# Nanobody variants against a Desulfocapsaceae PH domain-containing protein

Target, a PH domain-containing protein from Desulfocapsaceae: MKIFIGITQNQEEIQRLLTYQGGTKDSLTELGPFLSQEDALLWLNHLKEKIRNLEELSSMENTSKDGGWYGFTFEQI

Starting nanobody, numbered sequentially: QVQLQESGGGLVQAGGSLRLSCAASGRVFSIFALGWYRQAPGKERELVATISIGGSTNYADSVRGRFTIARDNAKNTVYLQMNSLNPEDTAVYYCNAHLGVISRRIPFDYWGQGTQVTVSS

Computed backbone of the complex, before any changes:
């Protein structure tokens, strides 16, 4: 079982990533918006230090400089 | 590692006020949703108030209008102002910091050790 983690400014991208990776909708969690990209990165790195089996997904979509940042996790069966 | 320490509890007469504080160690305070919970003797722990990362608040019906939650990210502290206290508010009050649920099996919360609030009639 893999657990995927990432941050994005585009919440619609999360659904595409979920589908592409074969993730389960019931396992999806979302947080945010964070106050800044720096806070979203702090969240991401904090969880990666605490959980060993996370695979990070990078956002692939162009995002606004002023847009909010969201964190997500999901599982692949 | 994040540690939470509550303070400000004590004995107070009915109708009185107290202000609880919860200080967090570490540098990640701004990424938490924060909350106050309480547990009275012989009862289950119950939600009192929450404040989101963005500052939105929510309260249990039993405390709405009397209690106020606030956060100060610069001081790594969340507060609970408790007004118009009555004996039924007597409980141990716990601070909670919430980072989300990473898997259905792994809630990522930190908890304080609790502070006693006792309201005499």
């Amino acid at each position: 079982m893999k657990i995927f983690i990432g941050i994005t400014q585009n919440q619609e991208e999360i659904q595409r990533l979920l589908t592409y990776q074969g993730g389960t909708k019931d396992s999806l969690t979302e947080l945010g918006p964070f106050l800044s990209q720096e806070d979203a990165l702090l969240w991401l790195n904090h969880l990666k230090e605490k959980i060993r089996n996370l695979e990070e997904l990078s956002s692939m979509e162009n995002t606004s400089k002023d847009g909010g940042w969201y964190g997500f996790t999901f599982e692949q069966i | 590692q994040v540690q939470l320490q509550e303070s400000g509890g004590g004995l107070v007469q009915a109708g009185g006020s107290l202000r609880l504080s919860c200080a967090a160690s570490g540098r990640v305070f701004s990424i938490f949703a924060l909350g106050w919970y309480r547990q009275a003797p012989g009862k289950e722990r119950e939600l009192v108030a929450t404040i989101s990362i963005g500052g939105s608040t929510n309260y249990a019906d039993s405390v709405r209008g009397r209690f106020t939650i606030a956060r100060d990210n610069a001081k790594n502290t969340v507060y609970l102002q408790m007004n118009s206290l009555n004996p039924e508010d007597t409980a141990v009050y716990y601070c909670n910091a919430h980072l989300g649920v990473i898997s259905r099996r792994i809630p990522f919360d930190y908890w304080g050790q609790g502070t006693q609030v006792t309201v005499s009639s």

All structures and outcomes here are computed predictions, not experimental measurements.

## CDR1 and the CDR3 loop

The first variant, I31N/L99I, changes binder Ile31, which touches target Phe34, Asp39, Leu42 and Trp43, and binder Leu99, which contacts Trp43 and hydrogen-bonds to it through the backbone. It ranks worse than the starting sequence. No reliable pose emerges; polar asparagine may suit this largely hydrophobic patch poorly, but either change could be responsible.

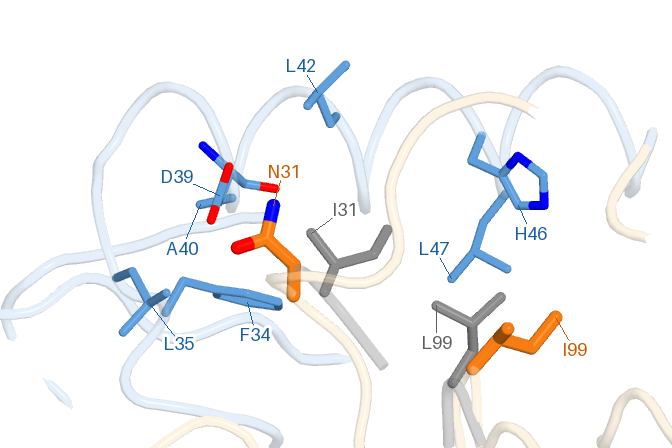
I31N/L99I overlaid on the earlier pose near target Phe34, Asp39 and Leu42, with old side chains gray, new ones orange and target residues blue. In every panel, a dashed line is a polar contact in that particular model; the discussion ignores those that don't recur across predictions.

V101Q replaces a binder valine whose backbone hydrogen-bonds to target Thr29. The ranking is essentially unchanged, so the parent sequence, the best so far, stays. The bond persists, probably because it does not depend on the side chain.

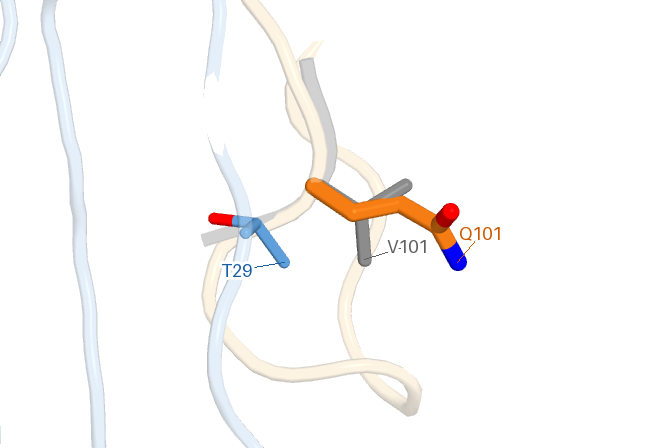
V101Q beside target Thr29.

S103A removes the hydroxyl of binder Ser103, which touches and hydrogen-bonds to target Glu75. This variant ranks better and becomes the parent sequence. Ala103 contacts target Ile3 and forms a backbone hydrogen bond to target Thr73, while binder Arg104 gains a bond to the backbone of target Leu28. A small nonpolar residue may let the loop settle more favorably.

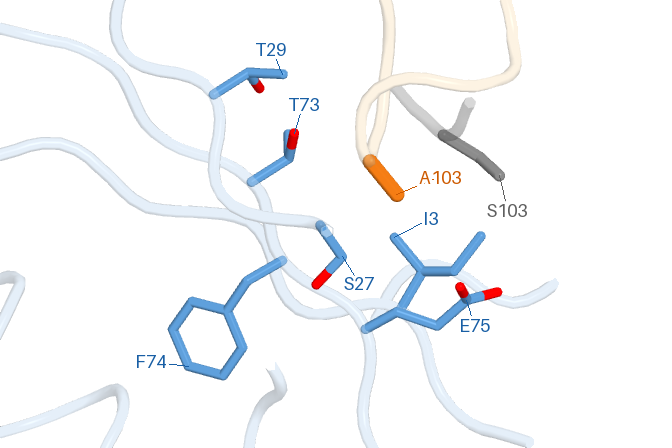
S103A with target Ile3, Thr73 and Glu75.

L99V/R105K alters binder Leu99, against target Trp43, and binder Arg105, which forms a salt bridge with target Glu75. The pair ranks worse and cannot be placed reliably. Both replacements keep their chemical class but are shorter, so lost reach at either site is a possible cause.

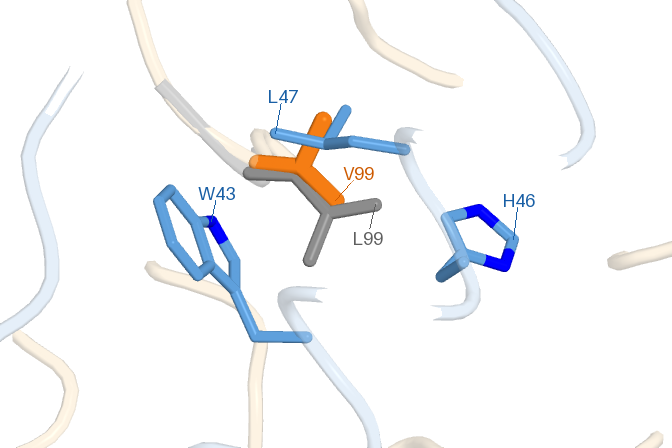
L99V with target Trp43, His46 and Leu47.

I102H/A103T changes binder Ile102, lying against target Ile3, Leu47 and Thr73, and binder Ala103, which meets Ile3 and Thr73. The result is a worse ranking, with uncertain contacts. Added polarity or bulk may disturb this mostly nonpolar site.

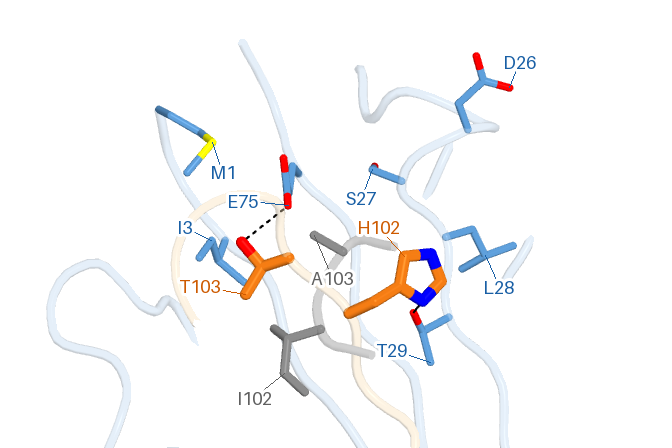
I102H/A103T near target Ile3, Thr29 and Glu75.

I102W/F108I changes the same isoleucine along with binder Phe108, which rests on target Leu47, Lys50 and Ile51. It ranks worse. Trp102 only grazes target Thr29 and Glu75, and Ile108 loses Lys50. Binder Val101 gains contacts with target Trp43, Leu47 and Thr73, but the backbone bonds from binder positions 101 and 103 disappear, suggesting a displaced loop.

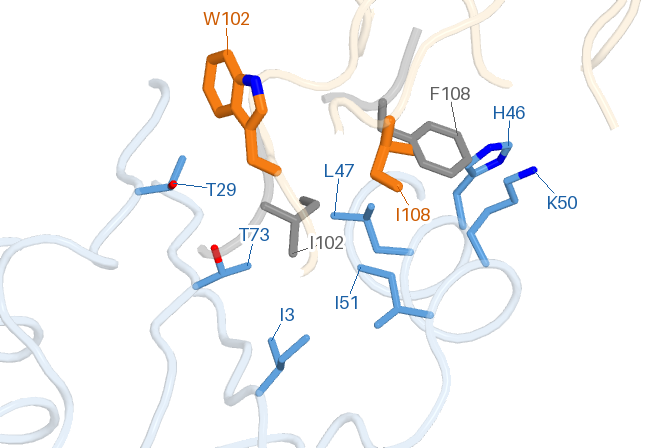
I102W/F108I with target Thr29, Leu47, Lys50 and Ile51.

I31F/I102L replaces binder Ile31, beside target Phe34 and Trp43, and binder Ile102, beside target Ile3 and Leu47. This combination ranks far worse and yields no dependable pose. Both sites remain hydrophobic, so shape probably matters at one or both.

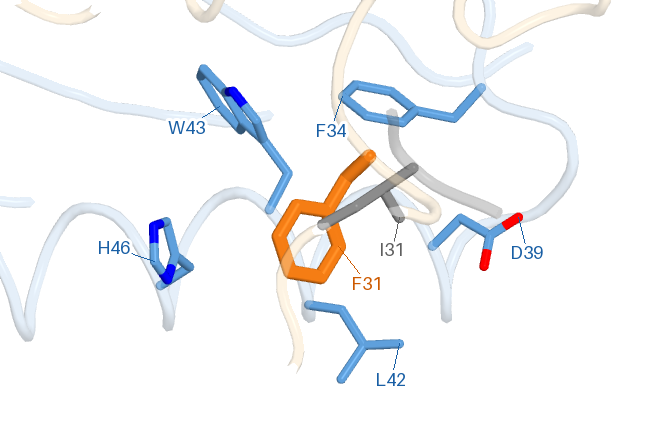
I31F with target Phe34, Trp43 and His46.

## CDR2 and the neighboring loops

I53G/Y110L changes binder Ile53, which touches target Phe34 and Leu35, and binder Tyr110, which hydrogen-bonds to target His46. The variant ranks far worse, and its placement is unresolved. Glycine has no side chain to bury and leucine has no hydroxyl, so both original interactions are plausibly lost.

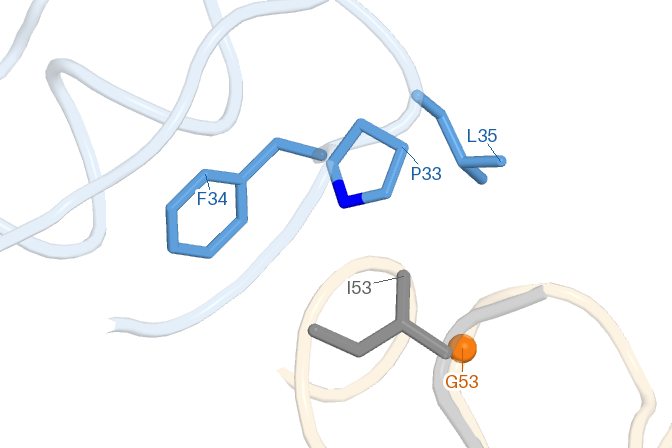
I53G overlaid on the earlier pose near target Pro33, Phe34 and Leu35.

F108Y adds a hydroxyl to the binder ring that meets target Leu47, Lys50 and Ile51. It ranks worse than the parent sequence. Tyr108 keeps the same neighbors, so contacts do not explain the result; a polar group may be costly in these largely nonpolar surroundings.

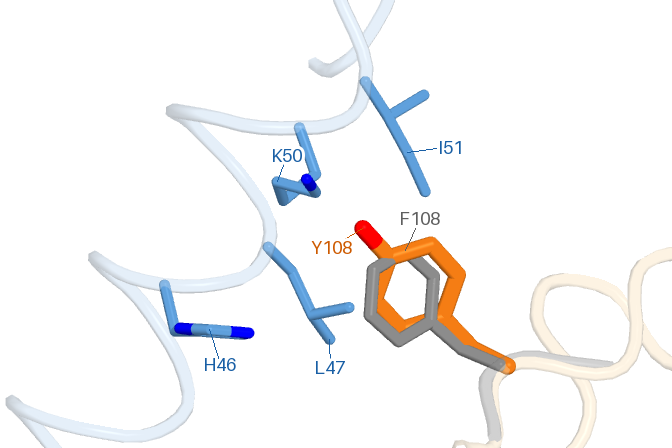
F108Y with target Leu47, Lys50 and Ile51.

V28I/A103P alters binder Val28, in marginal contact with target His46, and binder Ala103, backbone-bonded to target Thr73. The ranking is worse, with no trustworthy pose. Proline restricts the backbone and lacks an amide hydrogen, which could disrupt that bond, although its effect is not isolated.

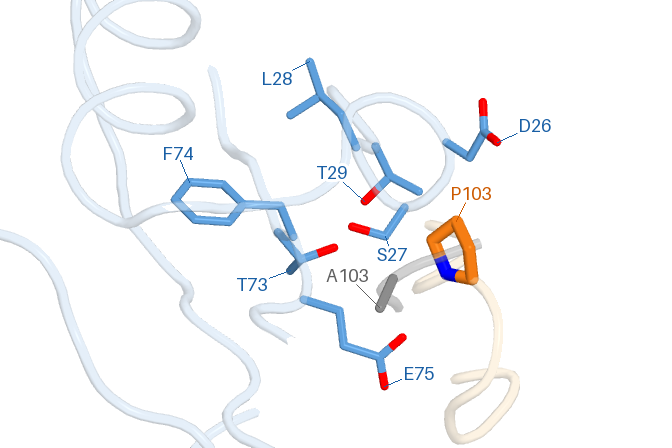
A103P overlaid on the earlier pose near target Thr29, Thr73 and Glu75.

I102W, now alone, replaces the binder isoleucine against target Ile3, Leu47 and Thr73. It ranks far worse. The complex is not reliably modelled, and the indole is probably too large for this site.

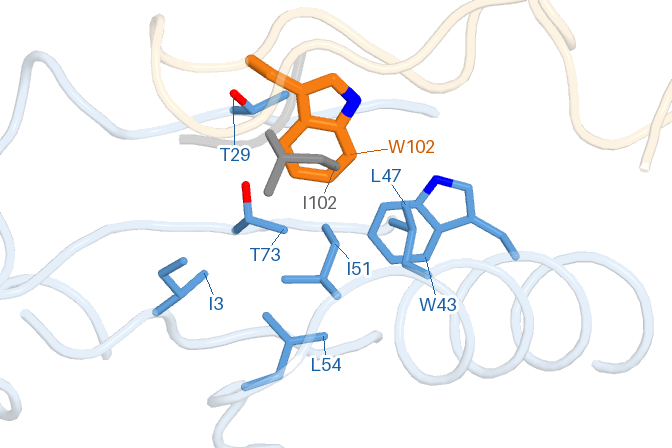
I102W with target Ile3, Leu47, Ile51 and Thr73.

I53A trims the binder side chain that touches target Phe34 and Leu35. The variant ranks worse. Ala53 only brushes Leu35, and the lost hydrophobic coverage apparently outweighs a new contact between binder Leu99 and target His46.

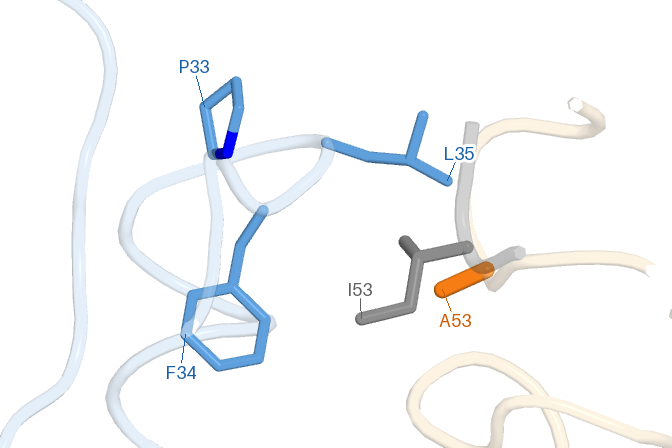
I53A beside target Phe34 and Leu35.

## Loops along the target helix

I31Y puts a phenol in place of binder Ile31, among target Phe34, Asp39, Leu42 and Trp43. It ranks better and joins S103A in the parent sequence. Tyr31 keeps those neighbors and also touches and hydrogen-bonds to target His46. Binder Arg27 gains contact and a hydrogen bond with His46, plus a salt bridge to target Glu49. Tyrosine seems to cover the hydrophobic patch while reaching a polar partner at its edge.

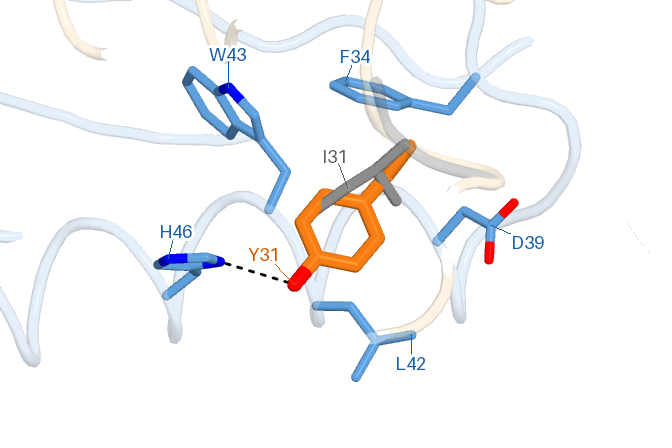
I31Y with target Phe34, Asp39, Leu42, Trp43 and His46.

V101F enlarges binder Val101, whose backbone bonds to target Thr29. A worse ranking follows. Phe101 keeps the bond and adds no contact, which leaves the decline unexplained.

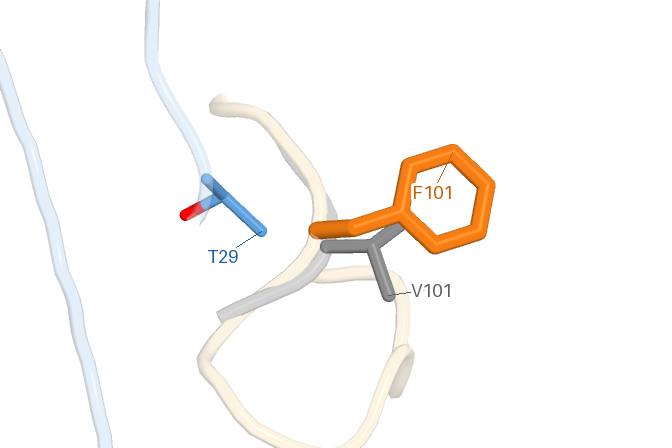
V101F beside target Thr29.

I102V/P107R changes binder Ile102, now touching target Ile3, Leu47, Ile51 and Thr73, and binder Pro107, which has no consistent target partner. The pair ranks better, and both changes enter the parent sequence. Val102 loses only Ile3, and Arg107 forms no lasting contact. Binder Ile53 gains target Leu31, while binder Arg27 loses its hydrogen bond to target His46. These contacts do not clearly explain the gain; either change might ease the loop's fit.

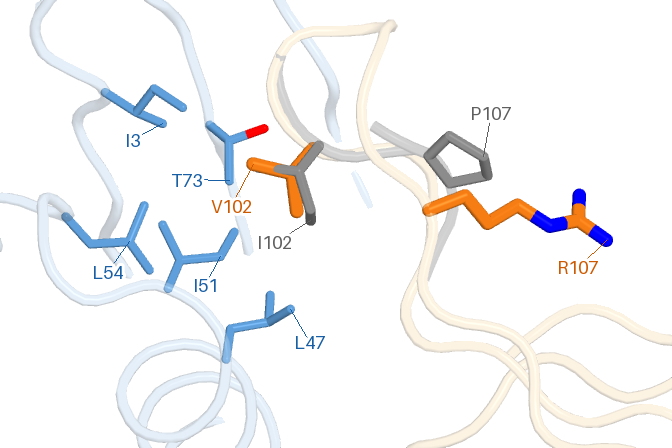
I102V/P107R with target Ile3, Leu47, Ile51 and Thr73.

F32I replaces the binder ring resting against target His46. This variant ranks far worse. Ile32 makes no sustained contact, binder Arg27 leaves His46, and binder Ile53 leaves target Leu31. The ring may both engage the histidine and support nearby loop positions.

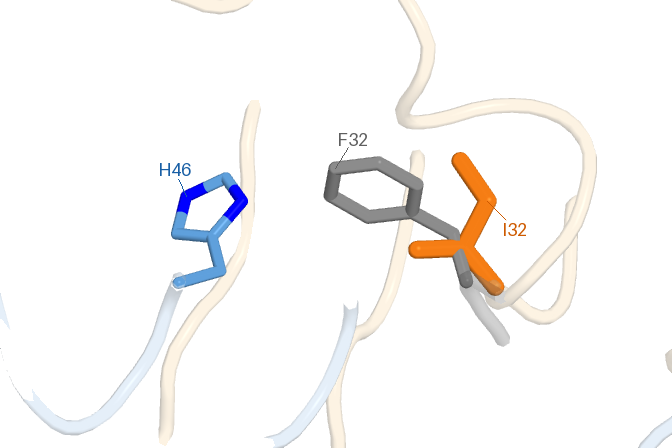
F32I beside target His46.

L99R introduces a charge at binder Leu99, which now contacts target Trp43, His46 and Leu47 and retains its backbone bond to Trp43. It ranks far worse, without a reliable pose. A long, charged side chain is probably hard to bury against this face of the helix.

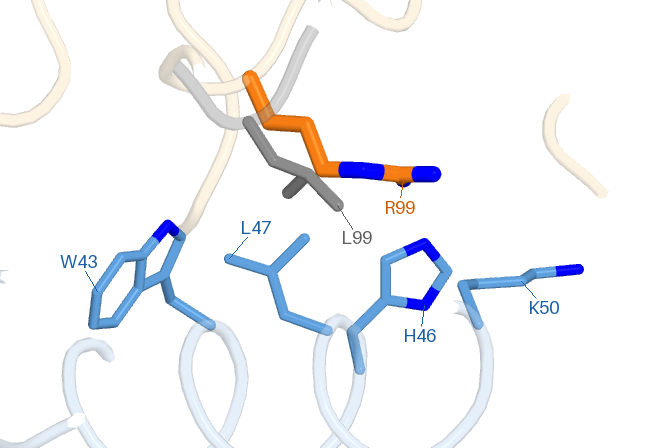
L99R with target Trp43, His46 and Leu47.

Y31F removes just the hydroxyl from binder Tyr31, which covers the patch around target Phe34 and hydrogen-bonds to target His46. The ranking is far worse. Phe31 still touches target Phe34, Leu42, Trp43 and His46 but loses Asp39 and the hydrogen bond, and binder Phe32 and Tyr110 no longer lie against His46. The hydroxyl therefore appears to help organize this cluster in a way the ring alone cannot.

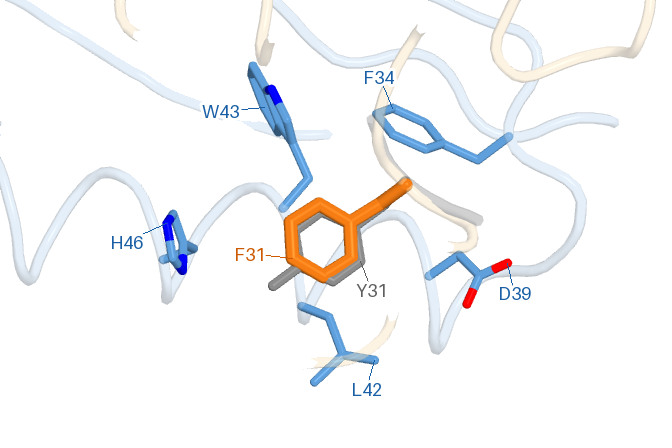
Y31F with target Phe34, Asp39, Trp43 and His46.

Y110G removes the side chain of binder Tyr110, which touches and hydrogen-bonds to target His46. This change also ranks far worse. No dependable structure results; losing the phenol, loosening the backbone or both could account for it.

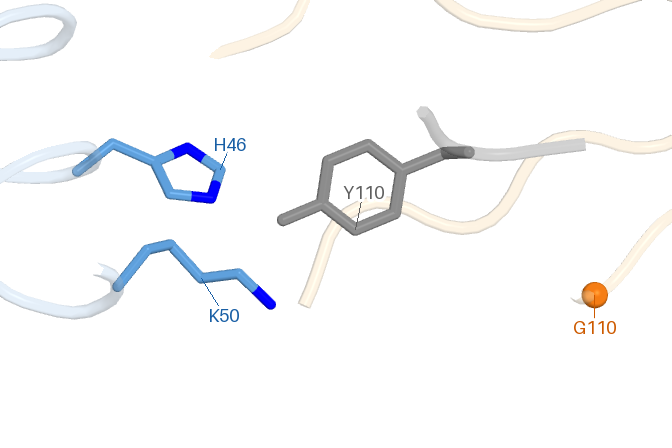
Y110G overlaid on the earlier pose near target His46 and Lys50.

## The whole interface

The best design carries I31Y/I102V/S103A/P107R. It ranks far better than the start, and its interface is predicted with confidence.

Final sequence: QVQLQESGGGLVQAGGSLRLSCAASGRVFSYFALGWYRQAPGKERELVATISIGGSTNYADSVRGRFTIARDNAKNTVYLQMNSLNPEDTAVYYCNAHLGVVARRIRFDYWGQGTQVTVSS

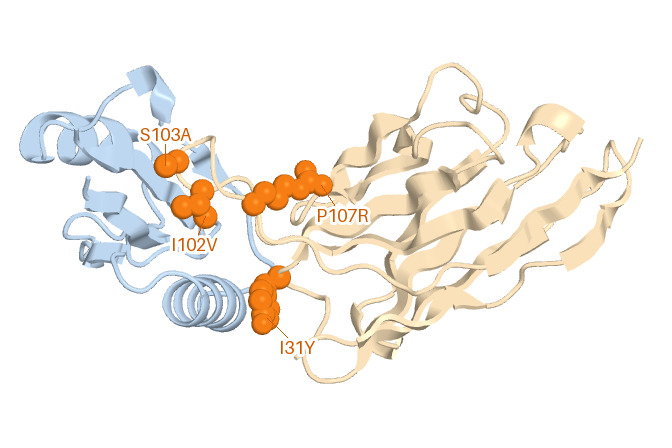
The final complex, with the target pale blue, the binder pale orange and side chains that differ from the start as orange spheres.

The predictions favor a binder that surrounds target His46 with aromatic residues: Tyr31, Phe32 and Tyr110, with both tyrosines hydrogen-bonding to it. Hydrophobic binder residues cover the adjoining surface. Leu99 meets target Trp43 and Leu47, Phe108 meets target Lys50 and Ile51, and Ile53 meets target Leu31 and Phe34.

Within CDR3, they favor a compact, beta-branched residue at 102 and alanine at 103. Binder positions 101 and 103 form backbone bonds to target Thr29 and Thr73, and the larger side chains tried at 101 bring no benefit. Binder Arg27 and Arg105 supply modelled salt bridges to target Glu49 and Glu75, though neither is tested alone.

The predictions disfavor tryptophan at binder position 102, arginine at 99, tyrosine at 108 and a shortened side chain at 53. They weigh heavily against removing the hydroxyl at 31 or the rings at 32 and 110.